# Substitutions in a minibinder against a Streptomyces VOC family protein

Target, a VOC family protein from Streptomyces (possibly a single domain of it): MTPVPGPAPTGTARPALAPGDRIDHVAYAVRDIDAALPWWTDVIGLPLVHDEIAHEPGSRLAYLEAGAGVFVQLVQPVLPNAVQDFLDTHGEGLHHVAFTVSSLTDVTARLGDTAPVFAGGRGCDACFLSTAPSGLRIELVPPRTH

Starting binder, 75 residues: PTEEDLNIMLEALRAGNPTKVDARLLKVAYRGDDLEDIYESGKAKLRESGAEEHIETFERIFAEFAAEYRRVQAR

The predicted pose of the binder on its target:
């Protein structure tokens, strides 16, 4: 195969997402979820539907229903973890985008990614891709069952 | 746990905010405090503060916290 400008992908070349996979949530790193929530619930009007502590990596996760199975997630570090490092470096702001995939390990293996799987929010496994362009943090989660 | 930790959990219980109790339990346990000491100190704080109506709620939150904490530590 000769290198030419932008070789086209094959029709079955291995994209991470399958038909039906979608954005699960957009996550915003905040210093204090209780301080942030009223703007989301009262000004924007998104209801809080889940609020929990993920012991690993030690963060509070609040989920606001944004329609069509998509959430806004507020993430606040509880332990000195990577989210705290983000806040220290960048301040509050957009932290990551998460996509549903049917199998985290199948997708990461297909991408050649060594991302560790961890216990994410809402009782689901999750992983962050080891590499992404443009400073992106991309999370993969299984499809929501509820 | 420090007196500040105990006050934070008391106020969270009074405000009906179980997630904030869980967050503080996590901070205190990862700082190295013994789980049994945290549990007994939390209940003692509620009794001395006249907040006995929150003891059953604290016990439920602590039980869930401790189960998850032990599960994560076992990995």
């Amino acid at each position: 195969m000769t290198p030419v400008p932008g070789p086209a992908p094959t029709g079955t070349a291995r994209p991470a997402l399958a038909p039906g996979d979608r954005i699960d949530h957009v996550a915003y790193a905040v210093r204090d979820i209780d301080a942030a929530l009223p703007w989301w619930t009262d000004v924007i009007g998104l209801p809080l539907v889940h609020d929990e502590i993920a012991h690993e990596p030690g963060s509070r996760l609040a989920y606001l229903e944004a329609g069509a199975g998509v959430f806004v997630q507020l993430v606040q570090p509880v332990l000195p973890n990577a989210v705290q490092d983000f806040l220290d470096t960048h301040g509050e702001g957009l932290h990551h985008v998460a996509f549903t995939v049917s199998s985290l390990t199948d997708v990461t293996a297909r991408l050649g990614d060594t991302a560790p799987v961890f216990a994410g929010g809402r009782g689901c496994d999750a992983c962050f891709l080891s590499t992404a362009p443009s400073g992106l943090r991309i999370e993969l989660v299984p499809p929501r069952t509820h | 746990p420090t007196e500040e930790d105990l006050n934070i959990m008391l106020e969270a219980l009074r405000a009906g905010n179980p997630t904030k109790v869980d967050a503080r339990l996590l901070k205190v346990a990862y700082r190295g405090d013994d789980l049994e000491d945290i549990y007994e100190s939390g209940k003692a704080k509620l009794r001395e503060s006249g907040a006995e109506e929150h003891i059953e709620t604290f016990e439920r939150i602590f039980a869930e916290f401790a189960a998850e904490y032990r599960r994560v530590q076992a990995r």

The site comprises target strand residues D51, E52, I53, G58, R60 and Q76, loop residues H55, E56, V78, L79 and P80, and helical D34. The binder meets it mainly through helices 2 and 4.

All structures and outcomes are computed rather than measured, each change in binding being a prediction of how well a variant's interface holds together. Every step modifies the template, the best design up to that point.

## Step 1: E68K

Binder E68, in helix 4, rests against target H55. Reversing its charge leaves predicted binding essentially unchanged. Lysine keeps that contact and adds a hydrogen bond to the target's I53 backbone, to no evident advantage. The template retains E68.

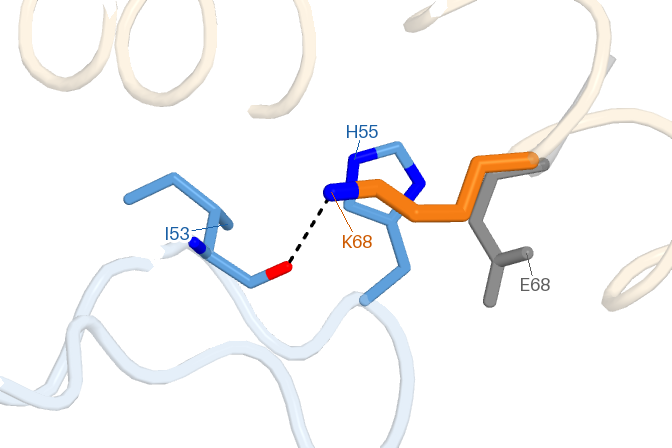
E68K near target I53 and H55, with the old side chain gray, the new one orange and target residues blue, as in all close-ups. These views use one predicted model apiece and draw its polar contacts as dashes; the text counts only contacts that most of the models share.

## Step 2: L26A

Binder L26, in helix 2, nestles among target H55, V78 and L79. The alanine variant is a far poorer predicted binder, with no reliable placement on the target. A methyl group probably cannot fill the space between these loop residues.

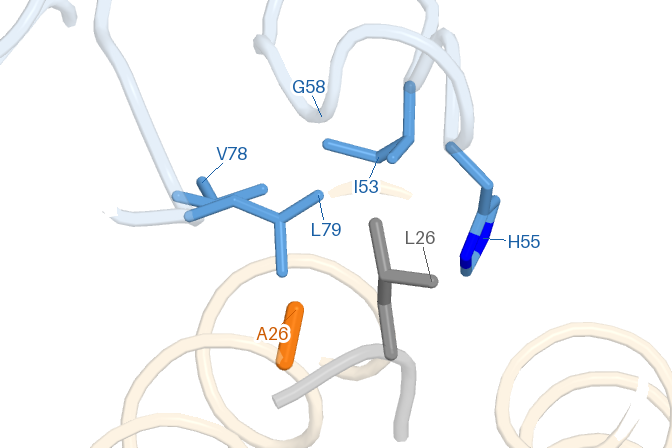
L26A with target I53, H55, G58, V78 and L79.

## Step 3: V72P

Binder V72, in helix 4, only grazes target H55 and E56. Proline here is predicted to be deleterious. It makes no consistent target contact, and the salt bridge from binder R75 to target E56 disappears. Lacking a backbone amide hydrogen, proline may distort the helix.

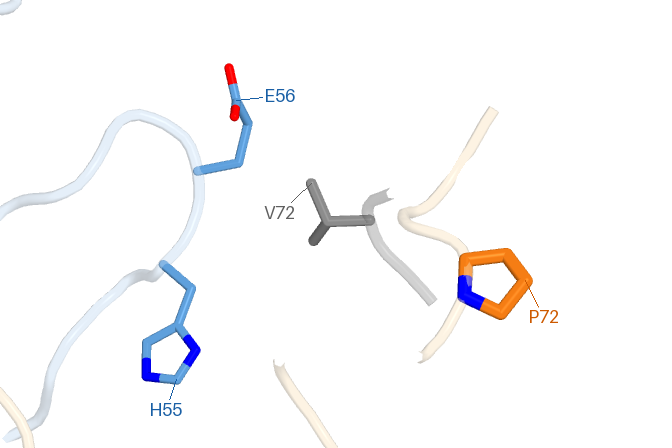
V72P beside target H55 and E56.

## Step 4: F65M

The ring of binder F65, in helix 4, lies against target H55. With methionine, the modelled interaction gets weaker. The new side chain scarcely reaches the histidine, suggesting that a flexible chain replaces the flat ring poorly.

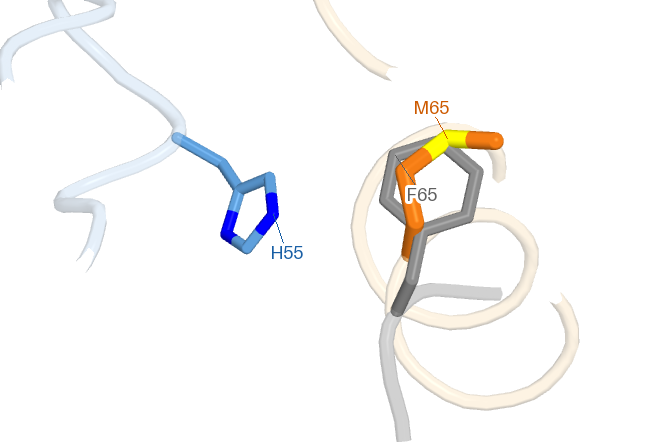
F65M beside target H55.

## Step 5: F65Y

Tyrosine adds a hydroxyl to the same binder ring adjoining target H55. Predicted binding is reduced. The histidine contact survives, and binder L26 and V72 gain packing with target G58 and E56, respectively. These contacts do not explain the loss, though the polar hydroxyl may be awkward to accommodate.

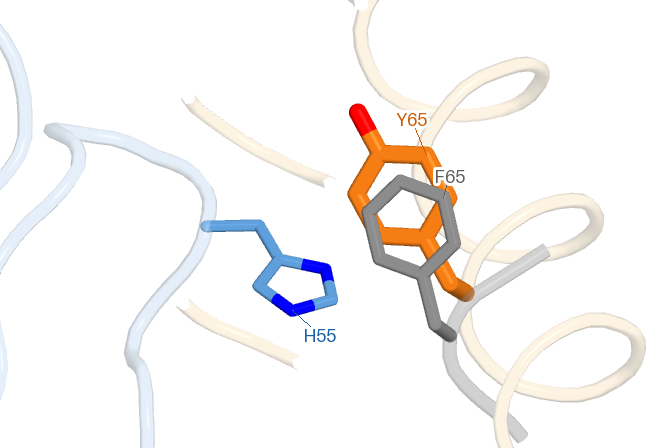
F65Y beside target H55.

## Step 6: L26G

Glycine removes the binder side chain lodged among target H55, V78 and L79. The variant is predicted to bind far more weakly and finds no dependable binding position. Lost nonpolar packing is the likely cause, perhaps compounded by glycine's low helix propensity.

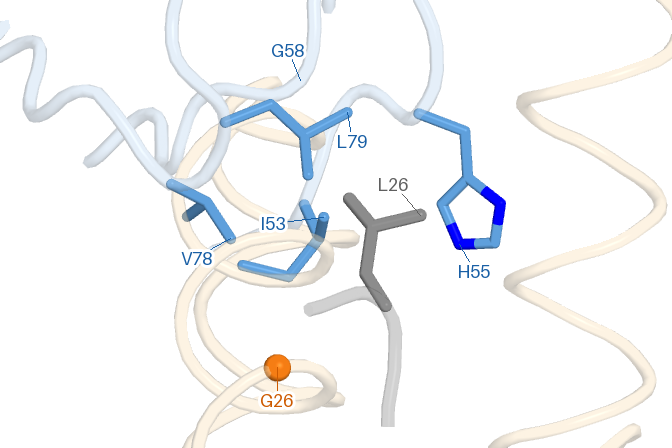
L26G, overlaid on the earlier design's pose, with target I53, H55, G58, V78 and L79.

## Step 7: V72H

Histidine replaces the binder valine that skims target H55 and E56. The substitution is predicted to be neutral. Contact with both remains marginal, as might be expected at the rim of an interface, and V72 stays.

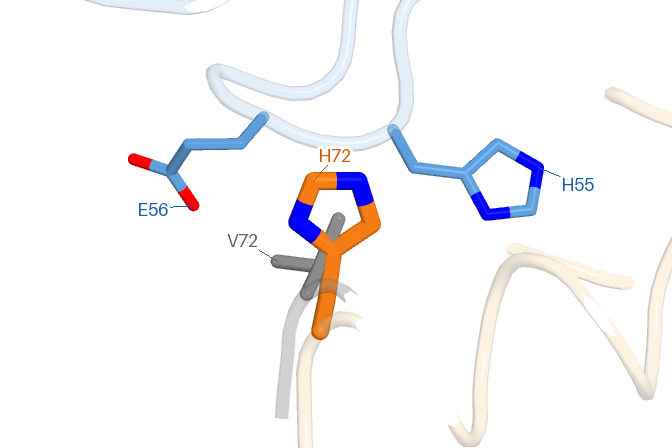
V72H beside target H55 and E56.

## Step 8: F65L

Leucine offers a branched aliphatic group where binder F65 meets target H55. The result is a poorer predicted binder. Leucine still touches the histidine, and binder D22 now packs there too, so hydrophobic contact alone seems unable to replace the phenyl ring.

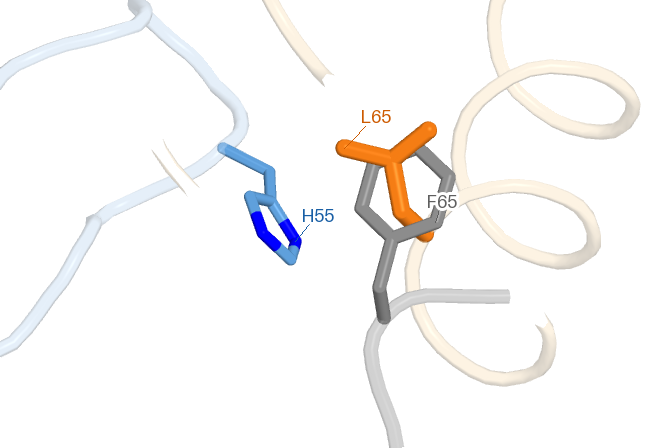
F65L beside target H55.

## Step 9: A23E

Binder A23, in helix 2, sits against target I53 and V78. Glutamate improves predicted binding, and the variant becomes the template. E23 keeps both contacts while forming a salt bridge with target R60 and a hydrogen bond to Q76. Reaching these polar partners probably outweighs a new proximity between binder K20 and the like-charged R60.

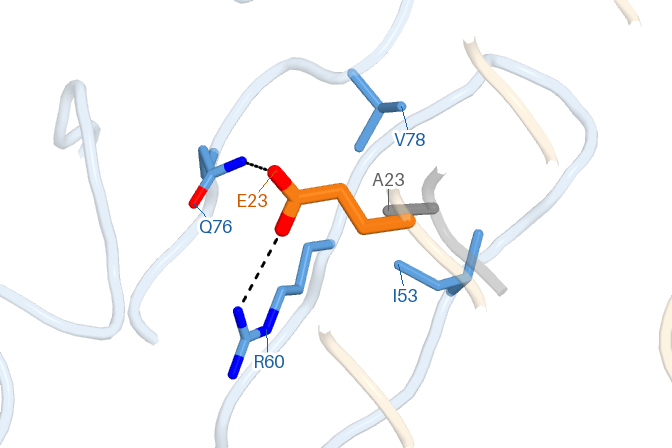
A23E with target I53, R60, Q76 and V78.

## Step 10: T19Y

Binder T19, in helix 2, hydrogen-bonds to the target's D51 backbone and fits against D51, E52, I53 and R60. Tyrosine weakens the modelled interaction. The hydrogen bond goes, only the D51 and R60 contacts remain, and binder E23 loses touch with I53. Although binder K20 no longer lies near R60, the ring seems too bulky for this close fit.

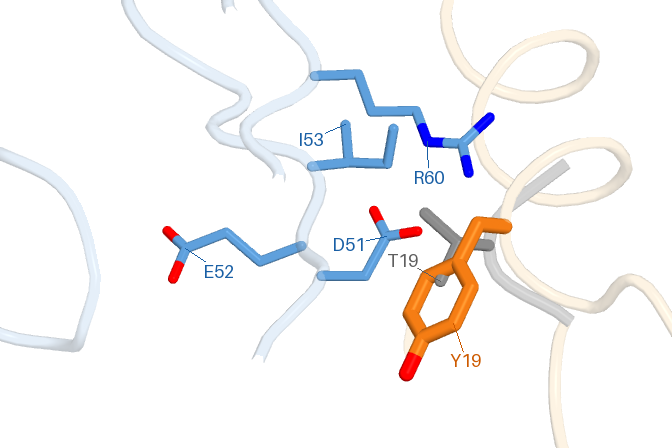
T19Y with target D51, E52, I53 and R60.

## Step 11: M9I

Binder M9, in helix 1, has no lasting contact with the target. Predicted binding is about the same with isoleucine, which also stays clear of it. A hydrogen bond appears between binder D22 and target H55 without apparent benefit, and M9 is kept.

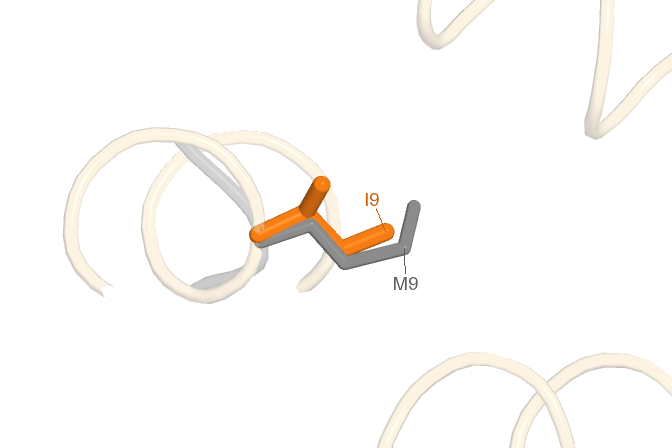
M9I, with no target residue close enough to draw.

## Step 12: R75D

The binder's last residue, R75, forms a salt bridge with target E56. Aspartate proves neutral in the prediction, despite putting like charges close together, and R75 remains. This terminal pairing evidently contributes little, so its loss probably does not explain the V72P result.

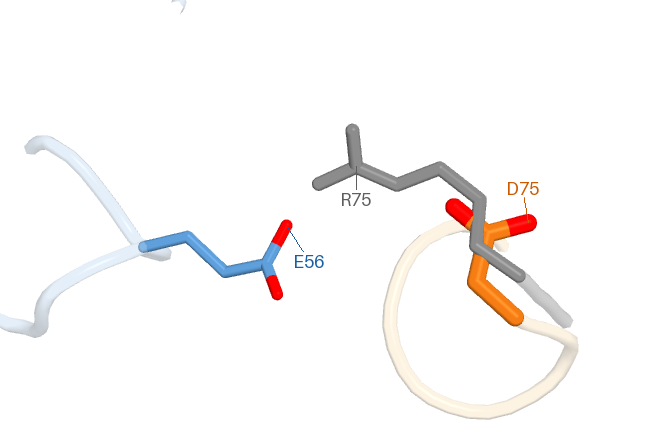
R75D beside target E56.

## Step 13: R24E

Binder R24 lies in helix 2 but makes no regular target contact. The glutamate variant is predicted to bind more tightly and becomes the template, carrying A23E with it. E24 makes no steady contact either, but binder K20 loses both its salt bridge with target D34 and its unfavorable proximity to R60. Glutamate one turn away may draw the lysine aside, although the contacts leave the cause uncertain.

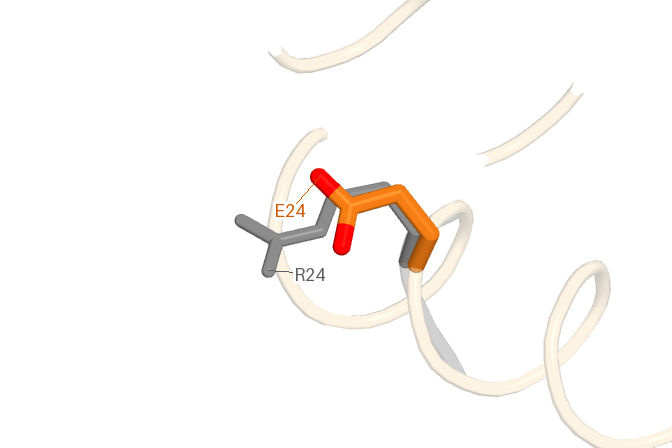
R24E, with no target residue within drawing range.

## Step 14: L26S

Serine puts a small polar group in place of the binder leucine contacting target H55, V78 and L79. Predicted binding is sharply reduced. S26 merely brushes those residues and I53. Binder D22 gains a hydrogen bond to H55, while binder E23 approaches the like-charged target D34. As with alanine and glycine, missing hydrophobic bulk is the likely problem.

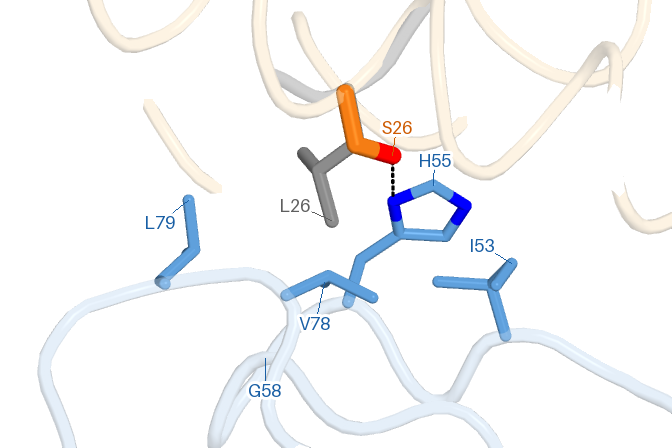
L26S with target I53, H55, G58, V78 and L79.

## Step 15: F65E

A carboxylate replaces the ring of binder F65 against target H55. This substitution is predicted to be deleterious. Yet E65 both touches the histidine and hydrogen-bonds to it, and binder V72 settles against target E56. Taken together, the variants at 65 suggest a preference for an unsubstituted phenyl ring, possibly also for the binder's own packing.

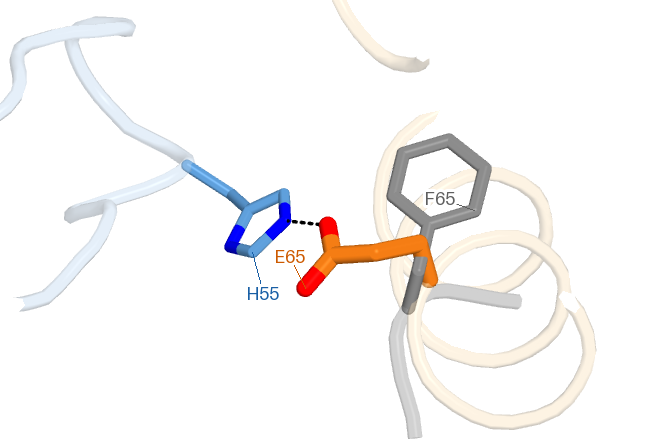
F65E beside target H55.

## Step 16: Y69D

Binder Y69, in helix 4, makes only glancing contact with target H55. With aspartate, the variant is predicted to bind more weakly. The contact is still faint and offers no explanation. Tyrosine may support the binder's fold, and aspartate is a poor helix former.

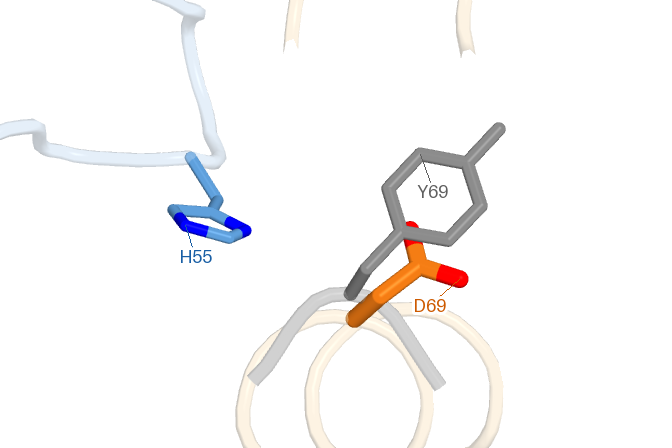
Y69D beside target H55.

## Step 17: D22E

Binder D22, in helix 2, leans on target I53 in the current template. Lengthening it to glutamate strengthens the modelled interaction, and the substitution is carried forward. E22 keeps the I53 contact and hydrogen-bonds to target H55. Aspartate makes that bond in some models, including the neutral M9I variant, so the gain may reflect easier reach or better helix propensity rather than the bond alone.

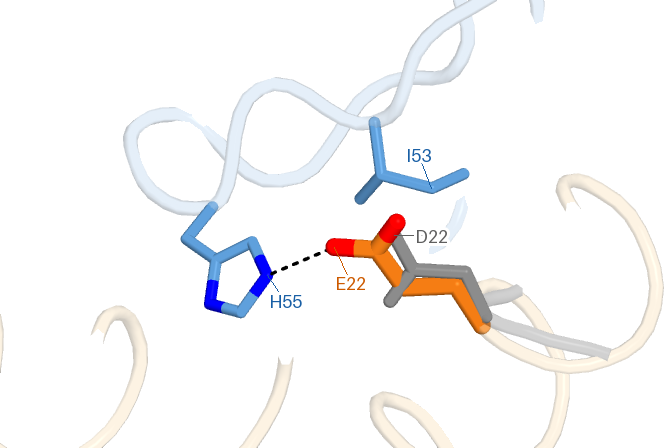
D22E with target I53 and H55.

## Step 18: V72T

Threonine, similar in shape but polar, replaces the binder valine at the fringe of target H55 and E56. Predicted binding is effectively unchanged. T72 sits more firmly against E56, apparently to little effect, and the template keeps valine.

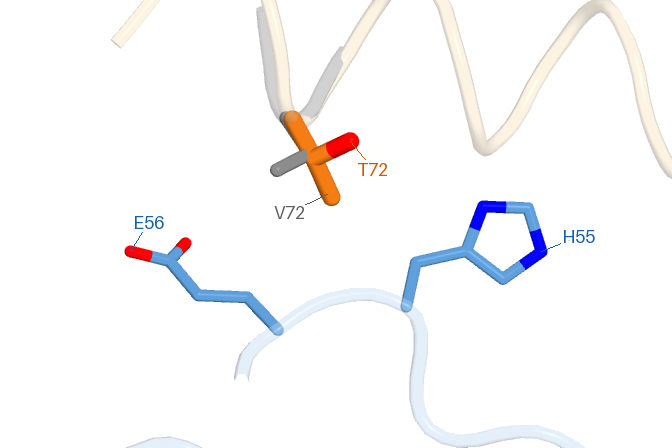
V72T beside target H55 and E56.

## The resulting design

The best design overall is D22E/A23E/R24E, a far better predicted binder than the start, with a confidently modelled interface.

Final sequence: PTEEDLNIMLEALRAGNPTKVEEELLKVAYRGDDLEDIYESGKAKLRESGAEEHIETFERIFAEFAAEYRRVQAR

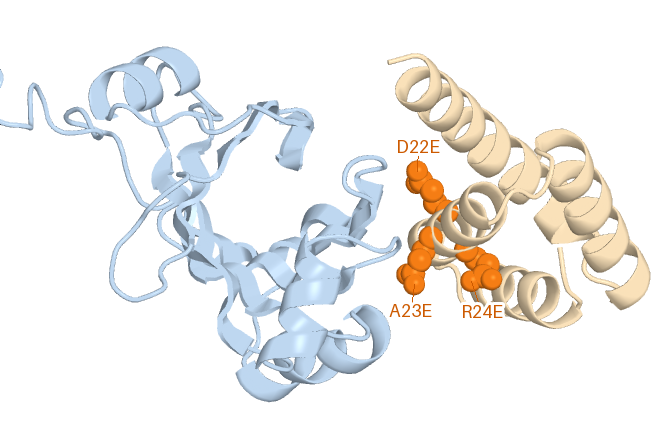
The final complex, with the target pale blue, the binder pale orange and side chains that differ from the start as orange spheres.

## What this target wants from a binder

The predictions favor an interface centered on helix 2, with a sizeable hydrophobic residue, here L26, among target H55, V78 and L79. Binder position 65 favors phenylalanine against H55, and position 19 favors compact threonine over tyrosine beside the D51 backbone. Binder N17 bonds to target D34, K27 contacts V78, and Y30 contacts L79 and P80, but these positions are untested.

Glutamate is favored at binder position 23, reaching target R60 and Q76, at 22, reaching H55, and at 24, where the effect appears indirect. Positions 9, 68, 72 and 75 tolerate some change without predicted gain.

The predictions argue most strongly against small residues at binder position 26. They also disfavor tyrosine at 19, any of the tested replacements for F65, aspartate at 69 and proline at 72. An extra hydrogen bond or contact does not by itself make a better predicted binder.